# Mutating a minibinder against an archaeal C-glycoside deglycosidase beta subunit domain-containing protein

The target is a C-glycoside deglycosidase beta subunit domain-containing protein from Archaea.

Target sequence, possibly a single domain: MVKVPSFLLKKLYVKGSLKNTEDGFSFQIKNVLADATINEPMKVFVDGKEIDPANITLTVDSETIAVADVSSAKPFPFKVKMQITISVKGEPLSPGPHKIKIITSTKEYGVVTFEVSDKI

Starting binder sequence: SVLDDVEKAKNRALSYIRKKDYRSLKRFLRELTRDARRAGNELLADAYNVLYFFVKNGPEKSPEYFIELFKFAFEQFPKEYRRRVAANQ

Co-folded model of the target and the binder:
């Protein structure tokens, strides 16, 4: 089993990408490490509160999928150089700093977790 | 010191990447992982081990990709190590 240190995982987050949108907010991650296969719905926490997966979508280029649809049977490939917009439907975030925690399962590395701060 | 050893490891790892000598690089990373675990430095051992795994299983075998990845990792190791040492004081 390979344990990926969280301090490396934090660099997947695109610094300054957190922003409010028409129906919620979004942020971005970019794979600057290694190819991975996401095989379960990722979990997203904002300021310690888990976001309902039904309200989370992933967009790569022009293609959008629901986080809840990712599974071992329908995995999401996250290859090096891919940049994903993670969009959350819900209340817009207040101005100032917010903590974002991501927990995701990968075929190659198991469960990986990291937390970052960004601001609106 | 630990950080002097990390700097030496960085230079040697980058040399293997520039030569595209990934066999020696992987062997070196396994040695670094083992030595760090024996010394009780699990943070450093985990970092070296994941770099080994990135080289072993990376579909992108470009020296430029590995140089960037390793420079990034070796920049972050001392920062995290110092943070943890400070937190234990």
């Amino acid at each position: 089993m390979v344990k990926v240190p969280s301090f490396l995982l934090k660099k997947l987050y695109v610094k300054g990408s957190l922003k409010n949108t028409e129906d919620g907010f979004s942020f971005q991650i970019k794979n600057v490490l290694a190819d991975a296969t996401i095989n379960e719905p990722m979990k997203v926490f904002v300021d310690g509160k888990e976001i309902d997966p039904a309200n989370i979508t992933l967009t790569v280029d022009s293609e959008t999928i629901a986080v809840a649809d990712v599974s071992s049977a329908k995995p999401f490939p996250f290859k090096v150089k891919m940049q994903i917009t993670i969009s959350v439907k819900g209340e817009p975030l207040s101005p100032g700093p917010h903590k974002i925690k991501i927990i995701t399962s990968t075929k190659e590395y198991g469960v990986v977790t990291f937390e970052v701060s960004d601001k609106i | 010191s630990v950080l002097d050893d990390v700097e030496k490891a960085k230079n040697r790892a980058l040399s293997y990447i520039r030569k595209k000598d990934y066999r020696s690089l992987k062997r070196f990373l396994r040695e670094l992982t083992r030595d760090a675990r024996r010394a009780g430095n699990e943070l450093l051992a985990d970092a070296y081990n994941v770099l080994y795994f990135f080289v072993k299983n990376g579909p992108e075998k470009s020296p430029e990709y590995f140089i960037e990845l390793f420079k990034f990792a070796f920049e972050q190791f001392p920062k995290e190590y110092r943070r943890r040492v400070a937190a234990n004081q």

All structures here are computed rather than measured, as is every verdict on whether a mutation strengthens, weakens or maintains binding.

## Trial 1: R30K, A73V and Q76D

Together, R30K, A73V and Q76D give a predicted gain over the starting binder. On binder helix 4, A73 only grazes target L8, whereas the larger valine packs against it. D76 keeps the glutamine's contact with target F7 and adds a salt bridge to target K11. Position 30, on helix 2, has no stable target contact before or after. Elsewhere, binder K61 pairs with target D35, although binder E60 also approaches that like charge and some aromatic contacts lapse. The new packing and charge pairs plausibly explain the gain, and all three mutations enter the parent sequence, the best design so far.

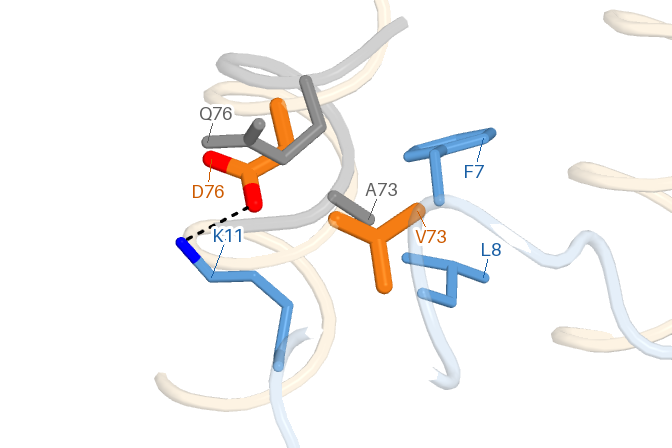
Q76D and A73V beside target F7, L8 and K11, with old side chains gray, new ones orange and target residues blue. In every panel, a dashed line is a polar contact in that particular model; the text counts only contacts that most of the models share.

## Trial 2: D46P and F53I

With D46P and F53I, predicted binding is greatly reduced. In the parent sequence, these helix 3 residues meet the target's N-terminal stretch, D46 lying against K3 and P5, and F53 against V2. The variant cannot be placed reliably, so there are no new contacts to read. Proline lacks a backbone amide hydrogen and may disrupt the helix, but its effect is inseparable from losing the ring at 53. Neither mutation is kept.

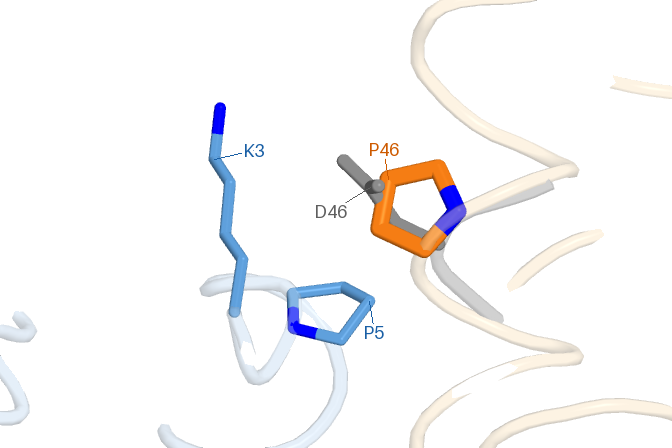
D46P overlaid on the parent sequence's pose, beside target K3 and P5.

## Trial 3: N57G and V73E

N57G and V73E bring a large predicted loss and are discarded. Glycine removes the hydrogen bond from binder N57 to target Y109, while E73 contacts target F7 in place of L8. Putting a carboxylate among these hydrophobic side chains probably carries a desolvation cost, and glycine may also loosen helix 3.

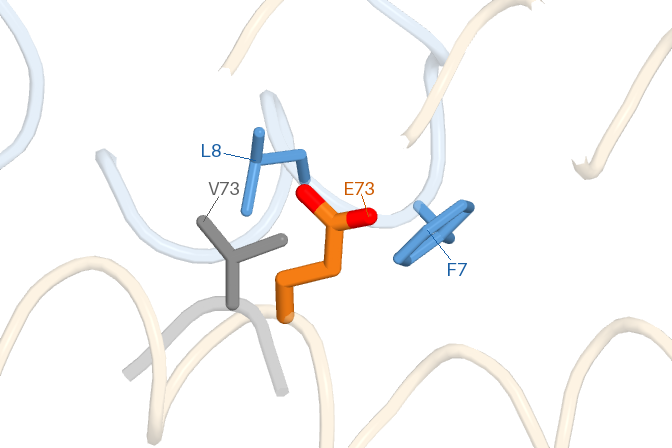
V73E with target F7 and L8.

## Trial 4: N57L and F77L

When N57L is paired with F77L, the modelled interaction gets much weaker. The parent sequence, which stays, has N57 hydrogen bonded to target Y109 and F77 resting against target F7; the variant has no dependable arrangement on the target. Leucine offers neither a polar group nor an aromatic face, so from this trial alone either mutation could be responsible.

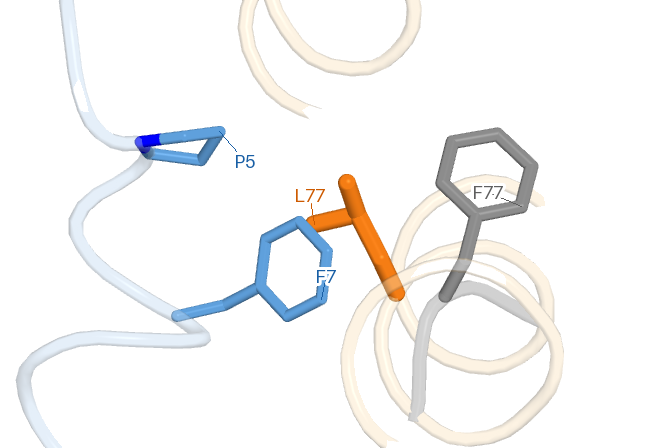
F77L superimposed on the parent sequence's pose, near target P5 and F7.

## Trial 5: F54V, F77A and E80D

F54V, F77A and E80D sharply reduce predicted binding. Binder F54 spans target A34 and Y109, but valine holds only A34. A77 scarcely reaches target F7, although D80 maintains contact with it. Binder V50 also loses target V2 and P5. Shrinking both aromatic side chains likely leaves the interface underpacked, and the set is dropped.

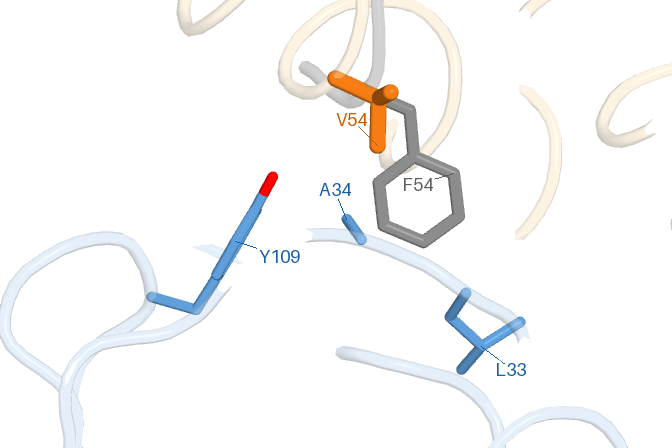
F54V with target L33, A34 and Y109.

## Trial 6: V50Y and N57V

V50Y with N57V produces a large predicted loss, leaving the parent sequence in place. Binder V50 nestles among target V2, V4 and P5, where tyrosine may simply be too big. Valine at 57 cannot reproduce the hydrogen bond to target Y109 and is a modest helix former. The variant's placement is too uncertain to test either explanation.

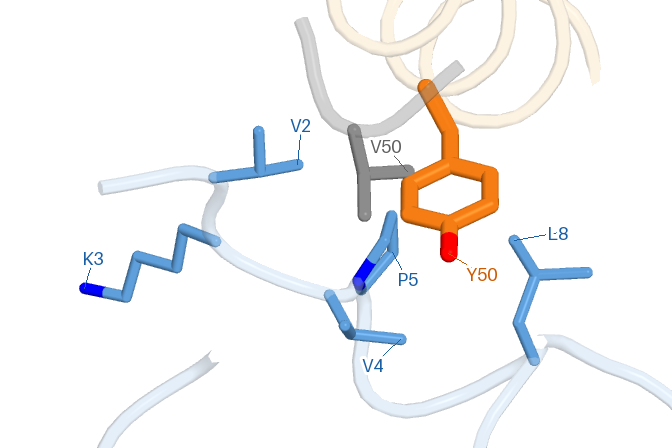
V50Y among target V2, K3, V4, P5 and L8.

## Trial 7: D46L and V73K

D46L and V73K make the modelled interaction far weaker and are not retained. No trustworthy complex emerges, so only the old contacts offer clues. Leucine removes the binder's negative charge next to target K3, and lysine puts a charge where V73 meets target L8. As with the earlier glutamate, a charged residue at 73 may suit this nonpolar patch poorly.

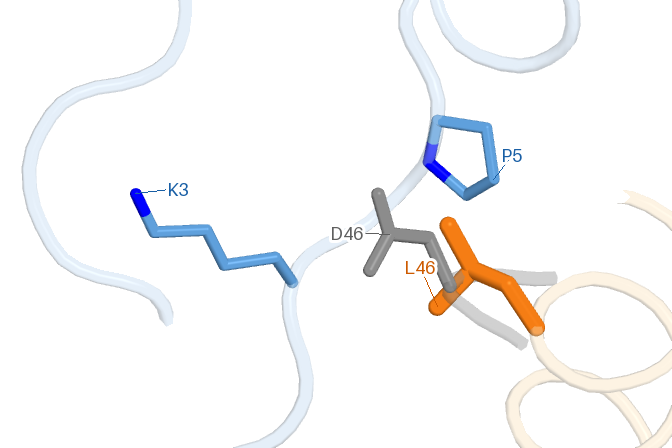
D46L beside target K3 and P5.

## Trial 8: F77M and E80F

After F77M and E80F, predicted binding falls steeply. Both original binder residues lie against target F7, and the variant finds no convincing position. Flexible methionine may be a poor substitute for the ring at 77, and a new ring at 80 may crowd the site. The parent sequence keeps F77 and E80.

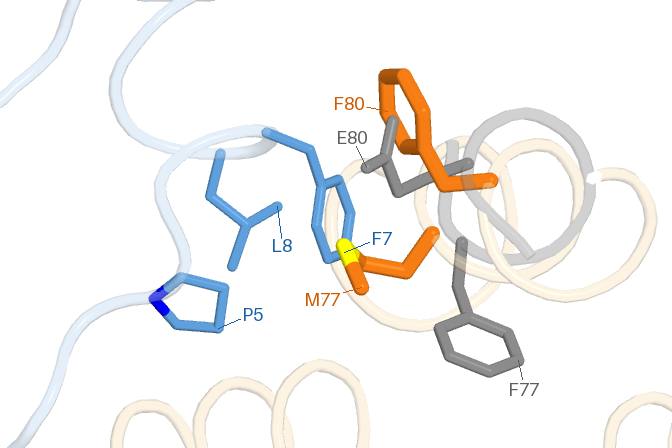
E80F and F77M laid onto the parent sequence's pose, with target P5, F7 and L8.

## Trial 9: N57L and G58Q

Combining N57L with G58Q improves predicted binding. L57 trades the hydrogen bond to target Y109 for nonpolar packing on that residue. In the adjoining binder loop, where glycine has no lasting target contact, Q58 lies against target A34 and hydrogen bonds to the backbone of D35. These additions appear to outweigh the loosening of binder D46 from target K3 and P5. Both mutations join the parent sequence. Since N57L is acceptable here, F77L becomes the likelier cause of the loss in trial 4.

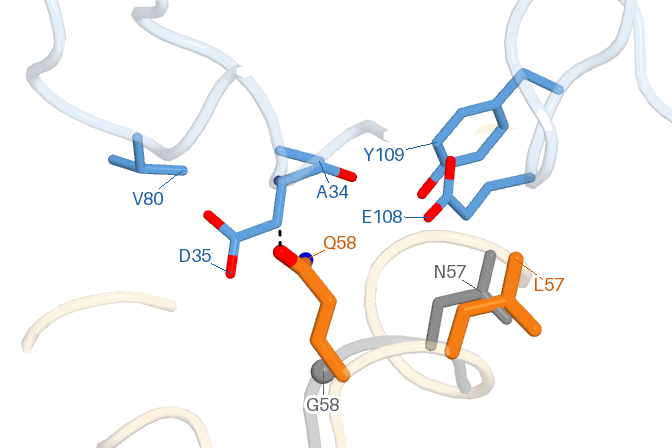
N57L and G58Q with target A34, D35, V80, E108 and Y109.

## Trial 10: V73F and D76M

V73F and D76M leave predicted binding essentially unchanged. F73 meets target L8 as valine does, and M76 still lies against target F7 and K11, though without the salt bridge. Either that exposed charge pair is worth little or the larger nonpolar side chains compensate. The parent sequence retains V73 and D76.

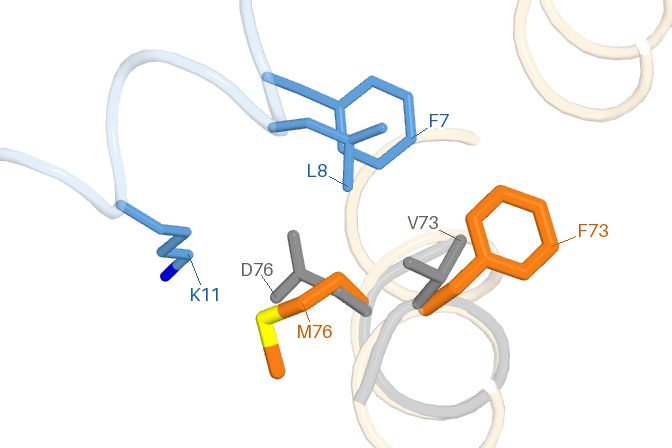
D76M and V73F beside target F7, L8 and K11.

## Trial 11: F53H, Q58A and V73A

With F53H, Q58A and V73A, the modelled interaction gets weaker. H53 preserves the contact with target V2, but A58 gives up both target A34 and the hydrogen bond to the D35 backbone, and A73 only brushes target F7 and L8. The alanines undo contacts that accompany the earlier gains, a plausible explanation, though the more polar histidine may contribute. None is carried forward.

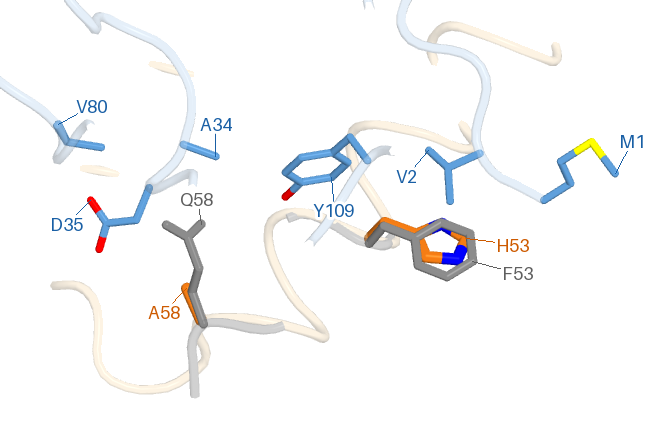
F53H and Q58A with target M1, V2, A34, D35, V80 and Y109.

## Trial 12: D46M, A47V and Q58G

D46M, A47V and Q58G cause a large predicted loss and are set aside. Binder D46 and A47 sit at the edge of contact with target P5, while Q58 engages target A34 and D35. Glycine cannot supply those side-chain interactions, and beta-branched valine may fit helix 3 badly. Without a reliable model of the complex, the size of the loss is unexplained.

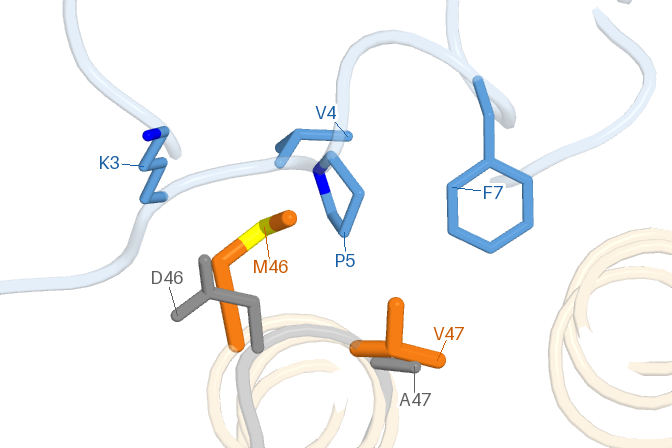
D46M and A47V overlaid on the parent sequence's pose, near target K3, V4, P5 and F7.

## Trial 13: Y65H, F72M and D76A

Y65H, F72M and D76A make little difference to predicted binding. H65 keeps target V80 but loses the tyrosine's hydrogen bond to the backbone of target L33. M72 holds target K11 while releasing V32 and L33, and A76 keeps target F7 without the K11 salt bridge. These lost contacts therefore seem dispensable, but the parent sequence stays as it is.

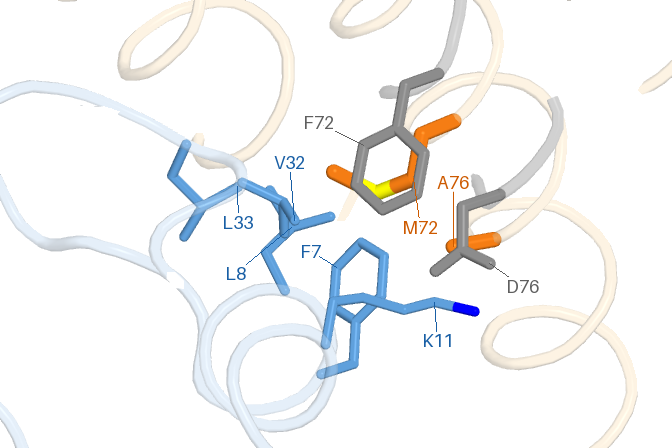
F72M and D76A with target F7, L8, K11, V32 and L33.

## Trial 14: L57A and Y65F

Under L57A and Y65F, the modelled interaction holds about level, and neither is adopted. A57 no longer reaches target Y109, and F65 stays on target V80 but has no hydroxyl for the L33 backbone. Binder Q58 moves its hydrogen bond from target D35 to that backbone, perhaps compensating. Target D35 also loses both the attraction of binder K61 and the repulsion of binder E60. The tolerance of A57 suggests that Q58 matters more to the gain in trial 9.

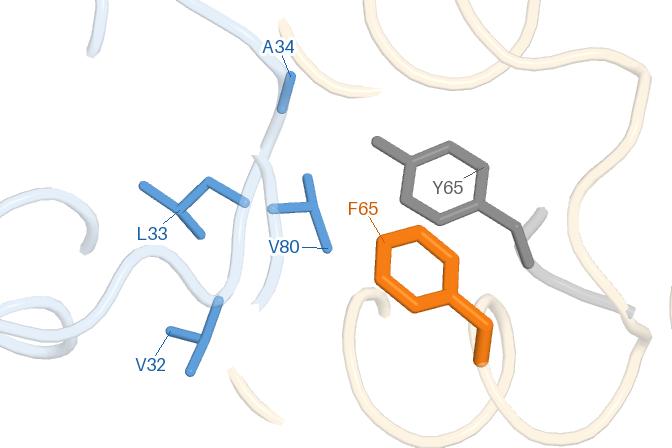
Y65F beside target V32, L33, A34 and V80.

## Trial 15: N49T and F72I

N49T and F72I yield no clear predicted gain or loss. T49 settles against target V2, which asparagine only skims. Meanwhile I72 makes just glancing contact with target K11 and V32 and loses L33. The effects may cancel, or both binder positions may be peripheral, as trial 13 suggests for 72. The parent sequence is unaltered.

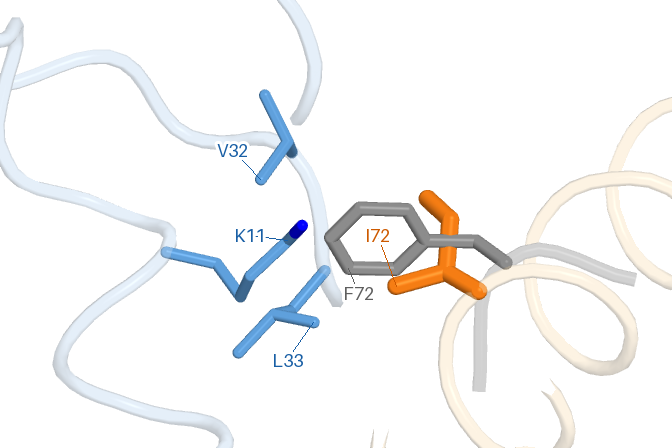
F72I with target K11, V32 and L33.

## Trial 16: F54I, K61W and E80K

F54I, K61W and E80K greatly weaken the modelled interaction and are dropped. I54 keeps target A34 but loses L33 and Y109, much as valine falls short in trial 5. W61 exchanges the salt bridge with target D35 for contact with target V80, and K80 still meets target F7. The missing ring at 54 is a likely contributor, though the charge changes cannot be excluded.

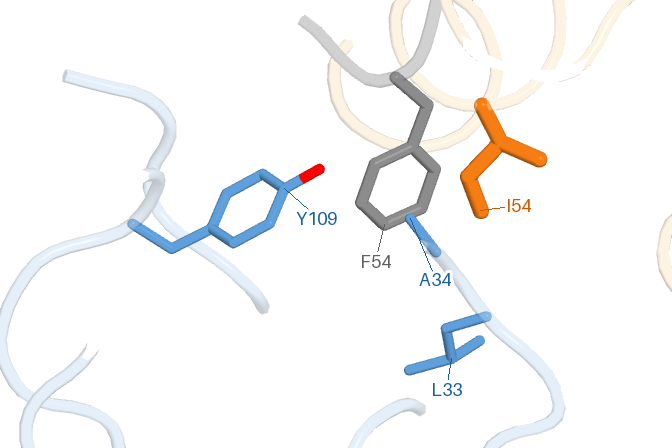
F54I beside target L33, A34 and Y109.

## Trial 17: A47F and P78A

With A47F and P78A, the modelled interaction gets stronger. Binder A47 hardly reaches target P5, whereas phenylalanine extends to target F7 and L8, apparently filling unused space against that hydrophobic patch. Position 78 has no persistent target contact in either form, but replacing proline may regularize helix 4, which carries F77 and E80. The credit cannot be divided, and both mutations pass into the parent sequence.

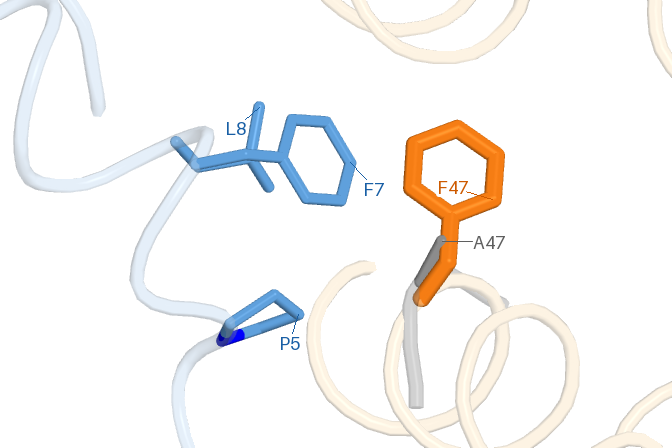
A47F with target P5, F7 and L8.

## Trial 18: F54W, V73W and E80Y

F54W, V73W and E80Y lead to a large predicted loss. In the parent sequence, F54 contacts target A34 and Y109, V73 meets target L8, and E80 meets target F7. The variant has no credible placement, possibly because so much added bulk holds the surfaces apart. None of these mutations is kept.

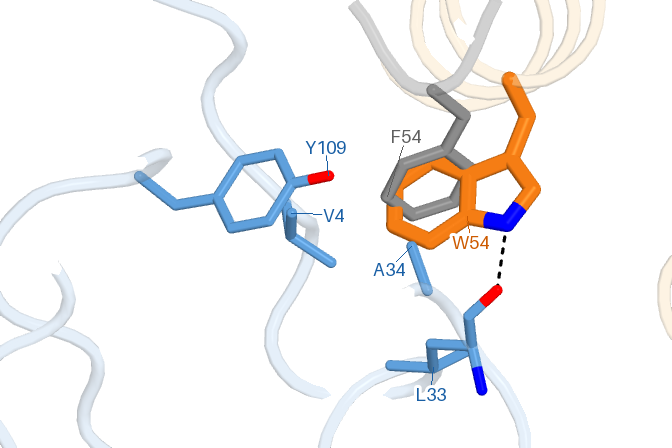
F54W among target V4, L33, A34 and Y109.

## The final design and what this target wants

The best design comes from trial 17. It carries R30K, A47F, N57L, G58Q, A73V, Q76D and P78A, with a confidently modelled interface and predicted binding far better than at the start.

Final binder sequence: SVLDDVEKAKNRALSYIRKKDYRSLKRFLKELTRDARRAGNELLADFYNVLYFFVKLQPEKSPEYFIELFKFVFEDFAKEYRRRVAANQ

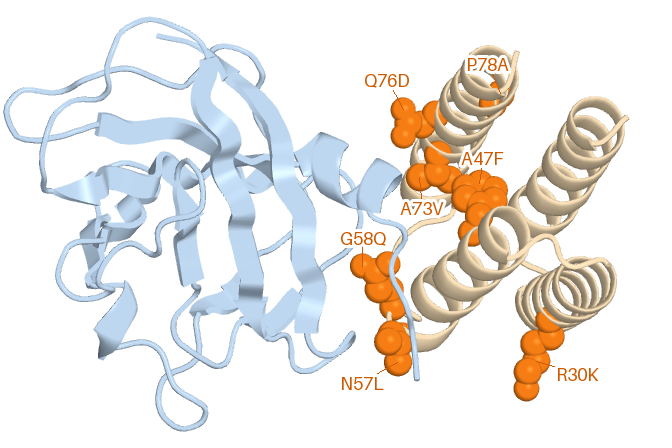
The whole final complex, with the target pale blue, the binder pale orange and side chains that differ from the start as orange spheres.

The predictions favor a close-fitting hydrophobic cover for target F7 and L8: phenylalanines at binder positions 47 and 77 and a nonpolar residue such as valine at 73, flanked by L43 and E80. Along helix 3, they favor compact V50 against target V2, V4 and P5, F53 against V2, and F54 spanning A34 and Y109. In the binder loop, they favor a glutamine at 58 that can hydrogen bond to the target backbone around L33 to D35. Binder positions 49, 57, 65, 72 and 76 appear more forgiving, and neither salt bridge seems essential.

The predictions disfavor designs with a charge at 73, smaller side chains at 54 or 77, proline at 46, no glutamine at 58, or very bulky rings at 50, 54, 73 and 80, although phenylalanine is tolerated at 73. Because every trial combines mutations, these preferences for individual positions remain inferences.